Designing a minibinder against a DUF7742 protein

How do you grip a surface made largely of leucine, alanine, proline and other nonpolar residues, with only scattered polar groups for hydrogen bonding? That is the problem posed by this site on the DUF7742 domain-containing protein from Yoonia maritima.

The target sequence is: MRPVQLADLEVAVWVLLAVPVPARHQMVIQLYQEASIAEQYRKTTGKLHPLYGNGTLMSAAQKHAMMPRNAFCDPDYLRCMAILATELSVDRDR

We start from a 63-residue minibinder that lays two helices across the site: MSRRLEDALREFGEAIEYYLYYYYYYNNDDDDDDDDDEELEAAQRRARSALERFLREYNRAIA

Structure prediction before any mutation:
């Protein structure tokens, strides 16, 4: 997937907030896979992926139902952000 | 995982725990609102800064 910006994570958190707590970890894995597929598709075809977007996490996340919330002050928001950050580091650990 | 990336993730996690501690502490305290707001705002800023640093280290690692 394309390099991850703070705005990408914020949109991804909105997707997680719309998903039941037990399913959030799997949704993170799914979002990262979708963004990675779209990036590879763009690298090989030069085109946007019709389902997963342009290879960014934000474009993949925007294909899902979202519950927008704009506050680092909310515990649930922060817990979702922690899941996202932790899973990024796991993919890099070899 | 690089040492810098590991450190950045740990600091983000610590910043979250610090924020959550004060979030629940101040919700159970009828004390001065100005001090409560300032401490929570500082904890929030710490968490955001730690996240931003984590992202910089992550993006450097995948470059």
């Amino acid at each position: 997937m394309r390099p991850v910006q703070l705005a990408d994570l914020e949109v991804a958190v909105w997707v997680l907030l719309a998903v039941p707590v037990p399913a959030r970890h799997q949704m993170v894995i799914q979002l990262y896979q979708e963004a990675s597929i779209a990036e590879q598709y763009r690298k090989t075809t030069g085109k946007l992926h019709p389902l997963y977007g342009n290879g960014t996490l934000m474009s993949a996340a925007q294909k899902h139902a979202m519950m927008p919330r704009n506050a680092f002050c909310d515990p649930d928001y922060l817990r979702c952000m922690a899941i996202l950050a932790t899973e990024l580091s796991v993919d890099r650990d070899r | 995982m690089s040492r810098r990336l590991e450190d950045a993730l740990r600091e983000f996690g610590e910043a979250i725990e610090y924020y959550l501690y004060y979030y629940y502490y101040y919700n159970n305290d009828d004390d001065d609102d100005d001090d409560d707001d300032e401490e929570l705002e500082a904890a929030q800023r710490r968490a955001r800064s730690a996240l931003e640093r984590f992202l910089r280290e992550y993006n450097r690692a995948i470059a």

Every structure and change in binding here is a computed prediction, unconfirmed by experiment. Substitutions are always in the binder, and each trial starts from the best design so far.

Is binding impaired by Phe54Trp? Not at all; it is predicted to be greatly enhanced. On the second helix, phenylalanine rests against the target's Ala85, Leu88 and Ser89. Tryptophan keeps the first two, reaches the target's Leu9 and hydrogen-bonds to Ser89. Its larger ring, with an NH donor, probably suits a greasy patch with a polar edge. We carry Trp54 forward.

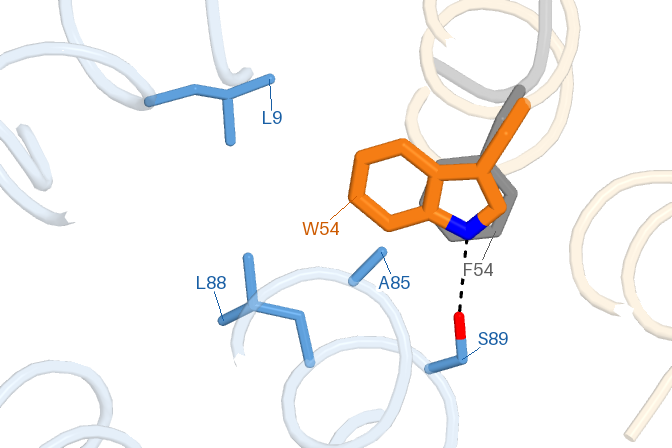
Phe54Trp, with the old side chain gray, the new one orange, and target residues Leu9, Ala85, Leu88 and Ser89 blue. These views use one predicted model apiece and draw its polar contacts as dashes; the description keeps to bonds found in a majority of the models.

Which way does Trp54Gln shift affinity? Sharply downward, by prediction. No reliable bound arrangement emerges, so we cannot inspect new contacts. Glutamine can hydrogen-bond, but presumably cannot replace the broad ring against the target's Leu9, Ala85 and Leu88.

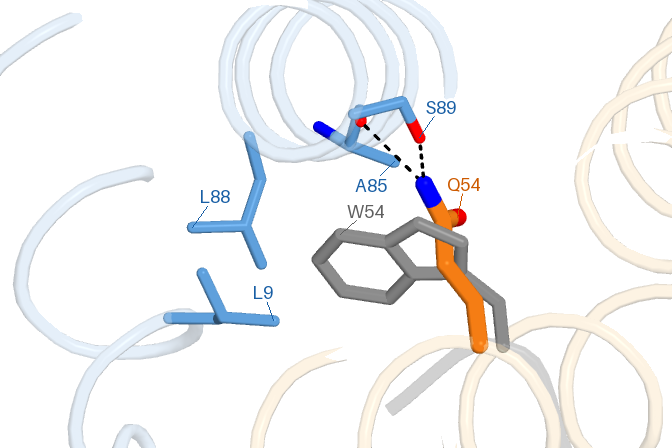
Trp54Gln beside target residues Leu9, Ala85, Leu88 and Ser89.

Following Leu55Ile and Ile62Asn, how does the binder compare with the best design so far? It is predicted to bind better. On the second helix, position 55 keeps the target's Leu6 and Leu9 but releases Val4 and Gln5, while position 62 leaves the target's Arg92. The binder's Leu5 and Leu20 now reach the target's Ser89 and Arg79, respectively. The helices may settle differently, but neither substitution can be credited alone. Both are carried forward.

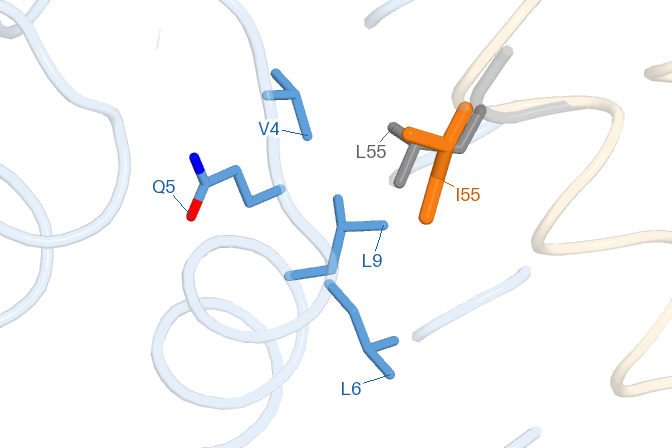
Leu55Ile beside target residues Val4, Gln5, Leu6 and Leu9.

Is the variant with Phe12Ser and Tyr23Trp a stronger binder? No, it is computed to be weaker. On the first helix, serine loses phenylalanine's hold on the target's Met81 and Ala85, while either ring at 23 meets the target's Pro75. Lost nonpolar packing is a plausible cause, though two things change together.

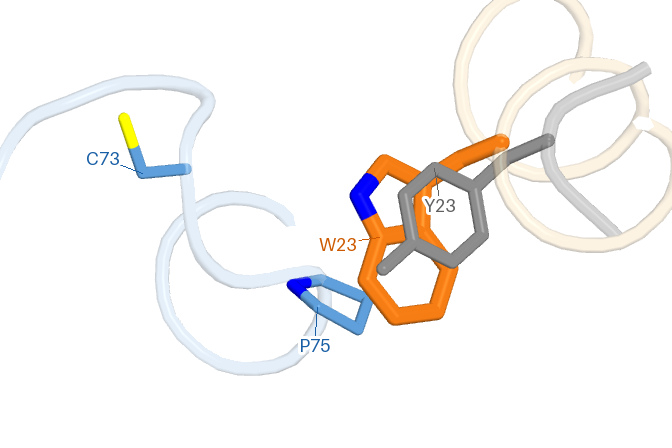
Tyr23Trp beside target residues Cys73 and Pro75.

Should the Leu20Ile variant bind worse than the best design so far? No, we expect about the same. Both isomers touch the target's Pro75 and Arg79 from the first helix, although the binder's Tyr24 loses its hydrogen bond to Arg79. Leucine stays.

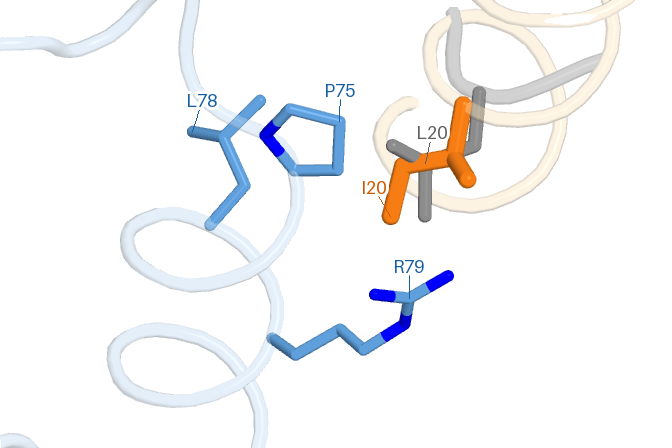
Leu20Ile beside target residues Pro75, Leu78 and Arg79.

With Tyr58Leu, does the binder become less sticky? No, it is modelled as about equally sticky. Late in the second helix, leucine gives up the target's Met1 but still covers Val4 and Leu88, which apparently suffices. With nothing gained, tyrosine stays.

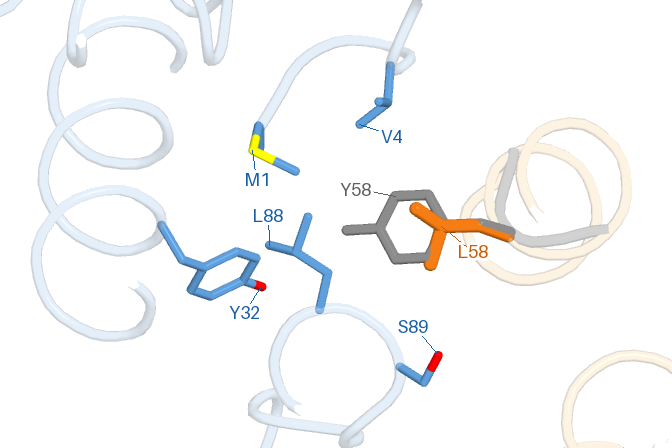
Tyr58Leu among target residues Met1, Val4, Tyr32, Leu88 and Ser89.

Does Gln44Arg impair binding? No, predicted binding is preserved. From the second helix, glutamine only grazes the target's Phe72 and Cys73, whereas the longer arginine lies against both. That extra contact brings no evident benefit and is not kept.

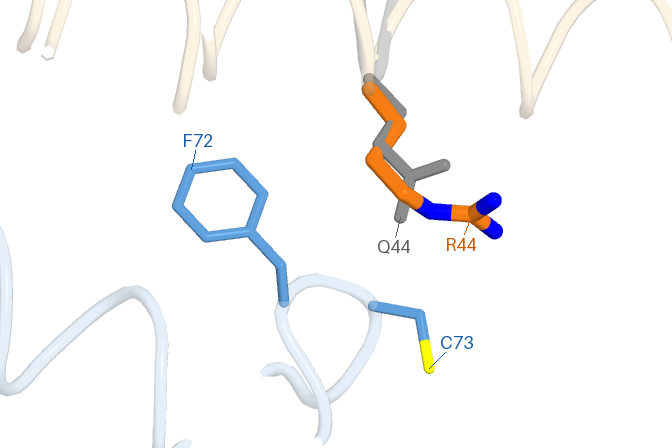
Gln44Arg beside target residues Phe72 and Cys73.

In which direction do Phe12Met and Gln44His move affinity? Downward, in the prediction. Methionine still meets the target's Met81 and Ala85, and histidine meets its Phe72. Meanwhile the binder's Tyr19 moves its hydrogen bond from the target's Cys73 backbone to that of Phe72. A flexible chain may replace a ring poorly, but we cannot separate the two substitutions.

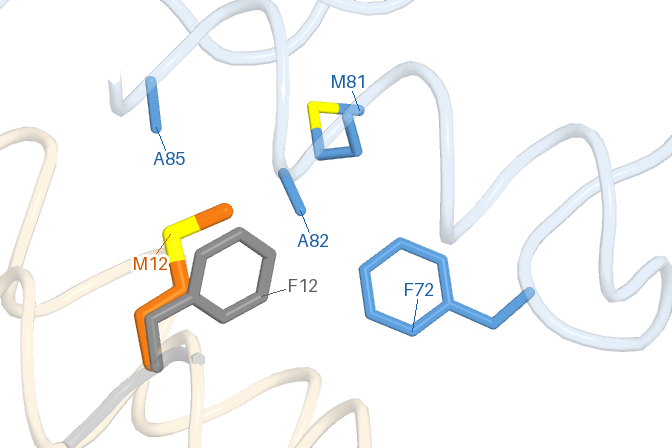
Phe12Met beside target residues Phe72, Met81, Ala82 and Ala85.

After Asp33Ser and Tyr58Leu, how does the binder compare? It is predicted to bind comparably. Position 33 lies in the binder's loop, where neither residue steadily touches the target, and Leu58 again holds the target's Val4 and Leu88 without Met1. That loop charge seems dispensable. Neither substitution is kept.

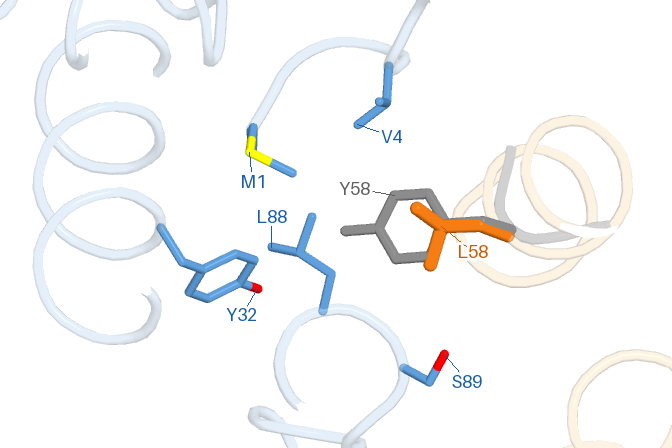
Tyr58Leu with target residues Met1, Val4, Tyr32, Leu88 and Ser89.

Do Tyr23Leu and Ala47Ile make a stronger binder? No, it is expected to bind about as well. Leucine only brushes the target's Pro75, where tyrosine rests firmly, while isoleucine on the second helix keeps the target's Phe72 and adds Leu78. A loss and a gain may cancel, or both may matter little. We keep neither.

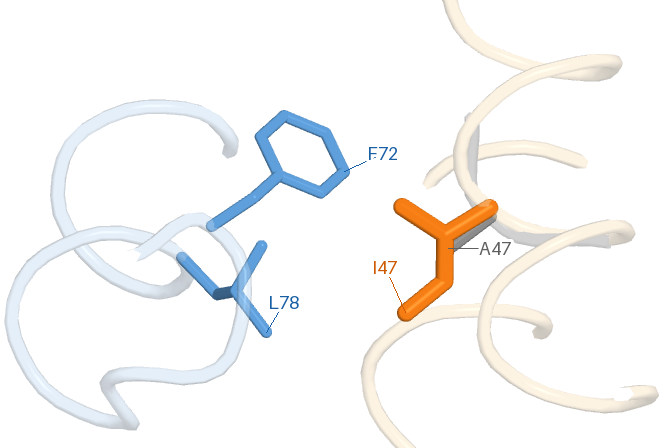
Ala47Ile beside target residues Phe72 and Leu78.

Should the variant with Ile55Val and Tyr58Gln bind worse? Yes, far worse by prediction, with no dependable placement on the target. The original pair covers the target's Met1, Val4, Leu6, Leu9 and Leu88. Shortening one side chain and swapping the other's ring for an amide probably removes too much nonpolar surface.

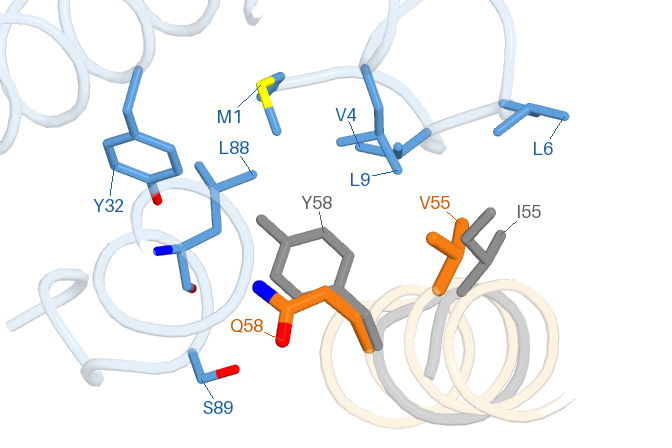
Tyr58Gln and Ile55Val laid onto the earlier design's pose, near target residues Met1, Val4, Leu6, Leu9 and Leu88.

Does Trp54Asp leave the binder less sticky? Yes, it is computed to be much less sticky. The bound geometry is uncertain, but aspartate lacks the ring that covers the target's Leu9, Ala85 and Leu88, and burying a charge there would likely be costly.

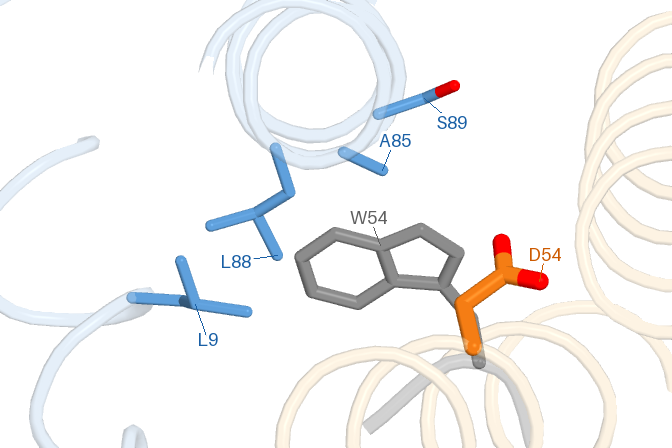
Trp54Asp beside target residues Leu9, Ala85, Leu88 and Ser89.

Is binding impaired by Phe12Met with Leu51Tyr? Yes, the predicted impairment is severe, and no trustworthy complex emerges. The binder's Leu51, midway along the second helix, normally meets the target's Phe72 and Met81, sharing Met81 with the binder's Phe12. A bulky tyrosine may not fit there, though its effect is not isolated.

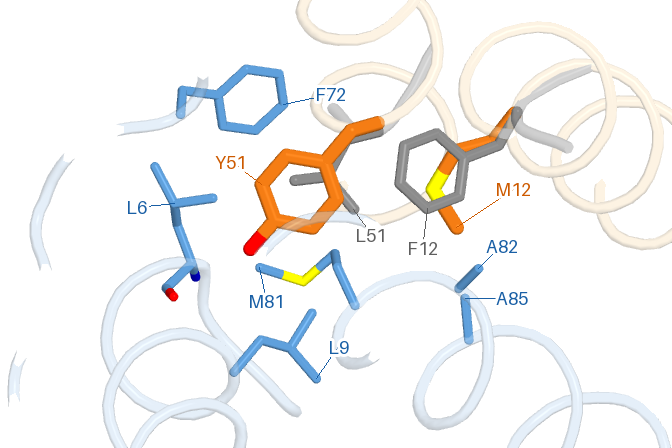
Leu51Tyr and Phe12Met among target residues Leu6, Leu9, Phe72, Met81, Ala82 and Ala85.

Which way does affinity go with Tyr19Leu and Trp54Leu? Predicted affinity drops steeply. On the first helix, position 19 keeps the target's Leu78 but loses its packing and backbone hydrogen bond with Cys73. Position 54 retains only the target's Ala85. Each leucine removes both a ring and a hydrogen bond, so either could contribute.

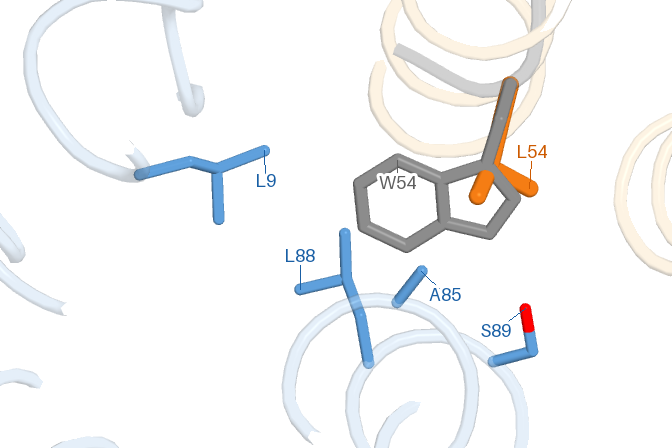
Trp54Leu beside target residues Leu9, Ala85, Leu88 and Ser89.

Following Tyr23Trp alone, how does the binder compare? Its modelled binding is comparable, so tyrosine stays. Either ring lies against the target's Pro75. This suggests that Phe12Ser causes the loss when the two substitutions come together.

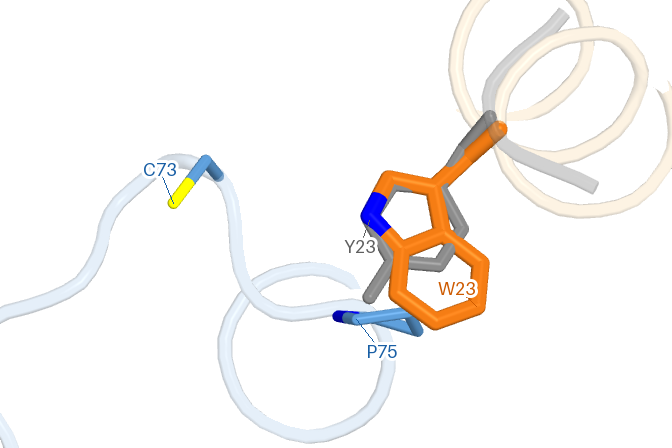
Tyr23Trp with target residues Cys73 and Pro75.

Is the variant with Ile16Arg and Asn59Ser stronger? No, it is predicted to be far weaker, and its position is unresolved. On the binder's first helix, Ile16 normally contacts the target's Leu78 and Ala82; on the second, Asn59 touches the target's Pro3 and hydrogen-bonds to its Val4 backbone. A buried charge, a lost hydrogen bond or both could be responsible.

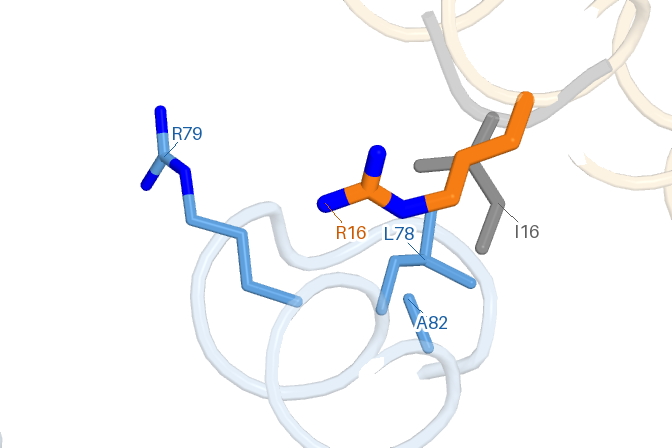
Ile16Arg laid onto the earlier design's pose, near target residues Leu78, Arg79 and Ala82.

Should the Phe12Gln variant bind worse than the best design so far? Yes, it is expected to bind worse. Glutamine merely skims the target's Met81, Ala82 and Ala85, whereas phenylalanine sits against Met81 and Ala85. A polar amide seems a poor partner for these nonpolar side chains.

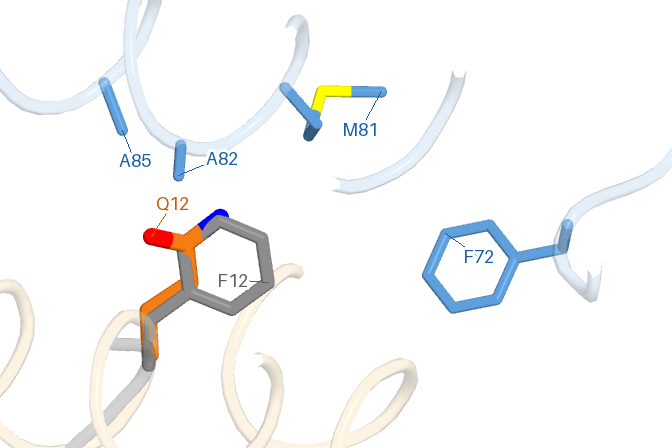
Phe12Gln beside target residues Phe72, Met81, Ala82 and Ala85.

The best design overall carries Phe54Trp, Leu55Ile and Ile62Asn. It has a confidently modelled interface and is predicted to bind far better than the starting design.

Its sequence is: MSRRLEDALREFGEAIEYYLYYYYYYNNDDDDDDDDDEELEAAQRRARSALERWIREYNRANA

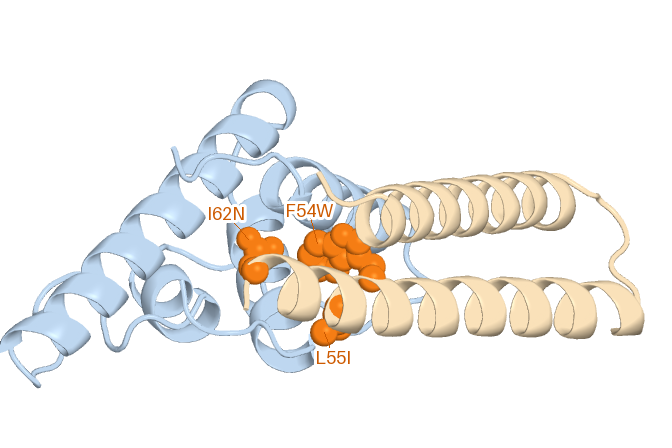
The final complex, with the target pale blue, the binder pale orange and the side chains that differ from the start as orange spheres.

So what does this target want from a binder? The predictions most clearly favor tryptophan at 54, spanning the target's Leu9, Ala85 and Leu88 while hydrogen-bonding to Ser89, and phenylalanine at 12, against the target's Met81 and Ala85. Paired substitutions suggest, less certainly, keeping aliphatic side chains at the binder's Ile16, Leu51 and Ile55, along with Tyr19 and Asn59 for hydrogen bonds to the target's backbone.

Binder position 58 accepts tyrosine or leucine, and positions 20, 23, 33, 44 and 47 tolerate some change without gain. The predictions favor avoiding small or strongly polar replacements for the rings at 12 and 54, and they counsel caution with charge at 16 or extra bulk at 51.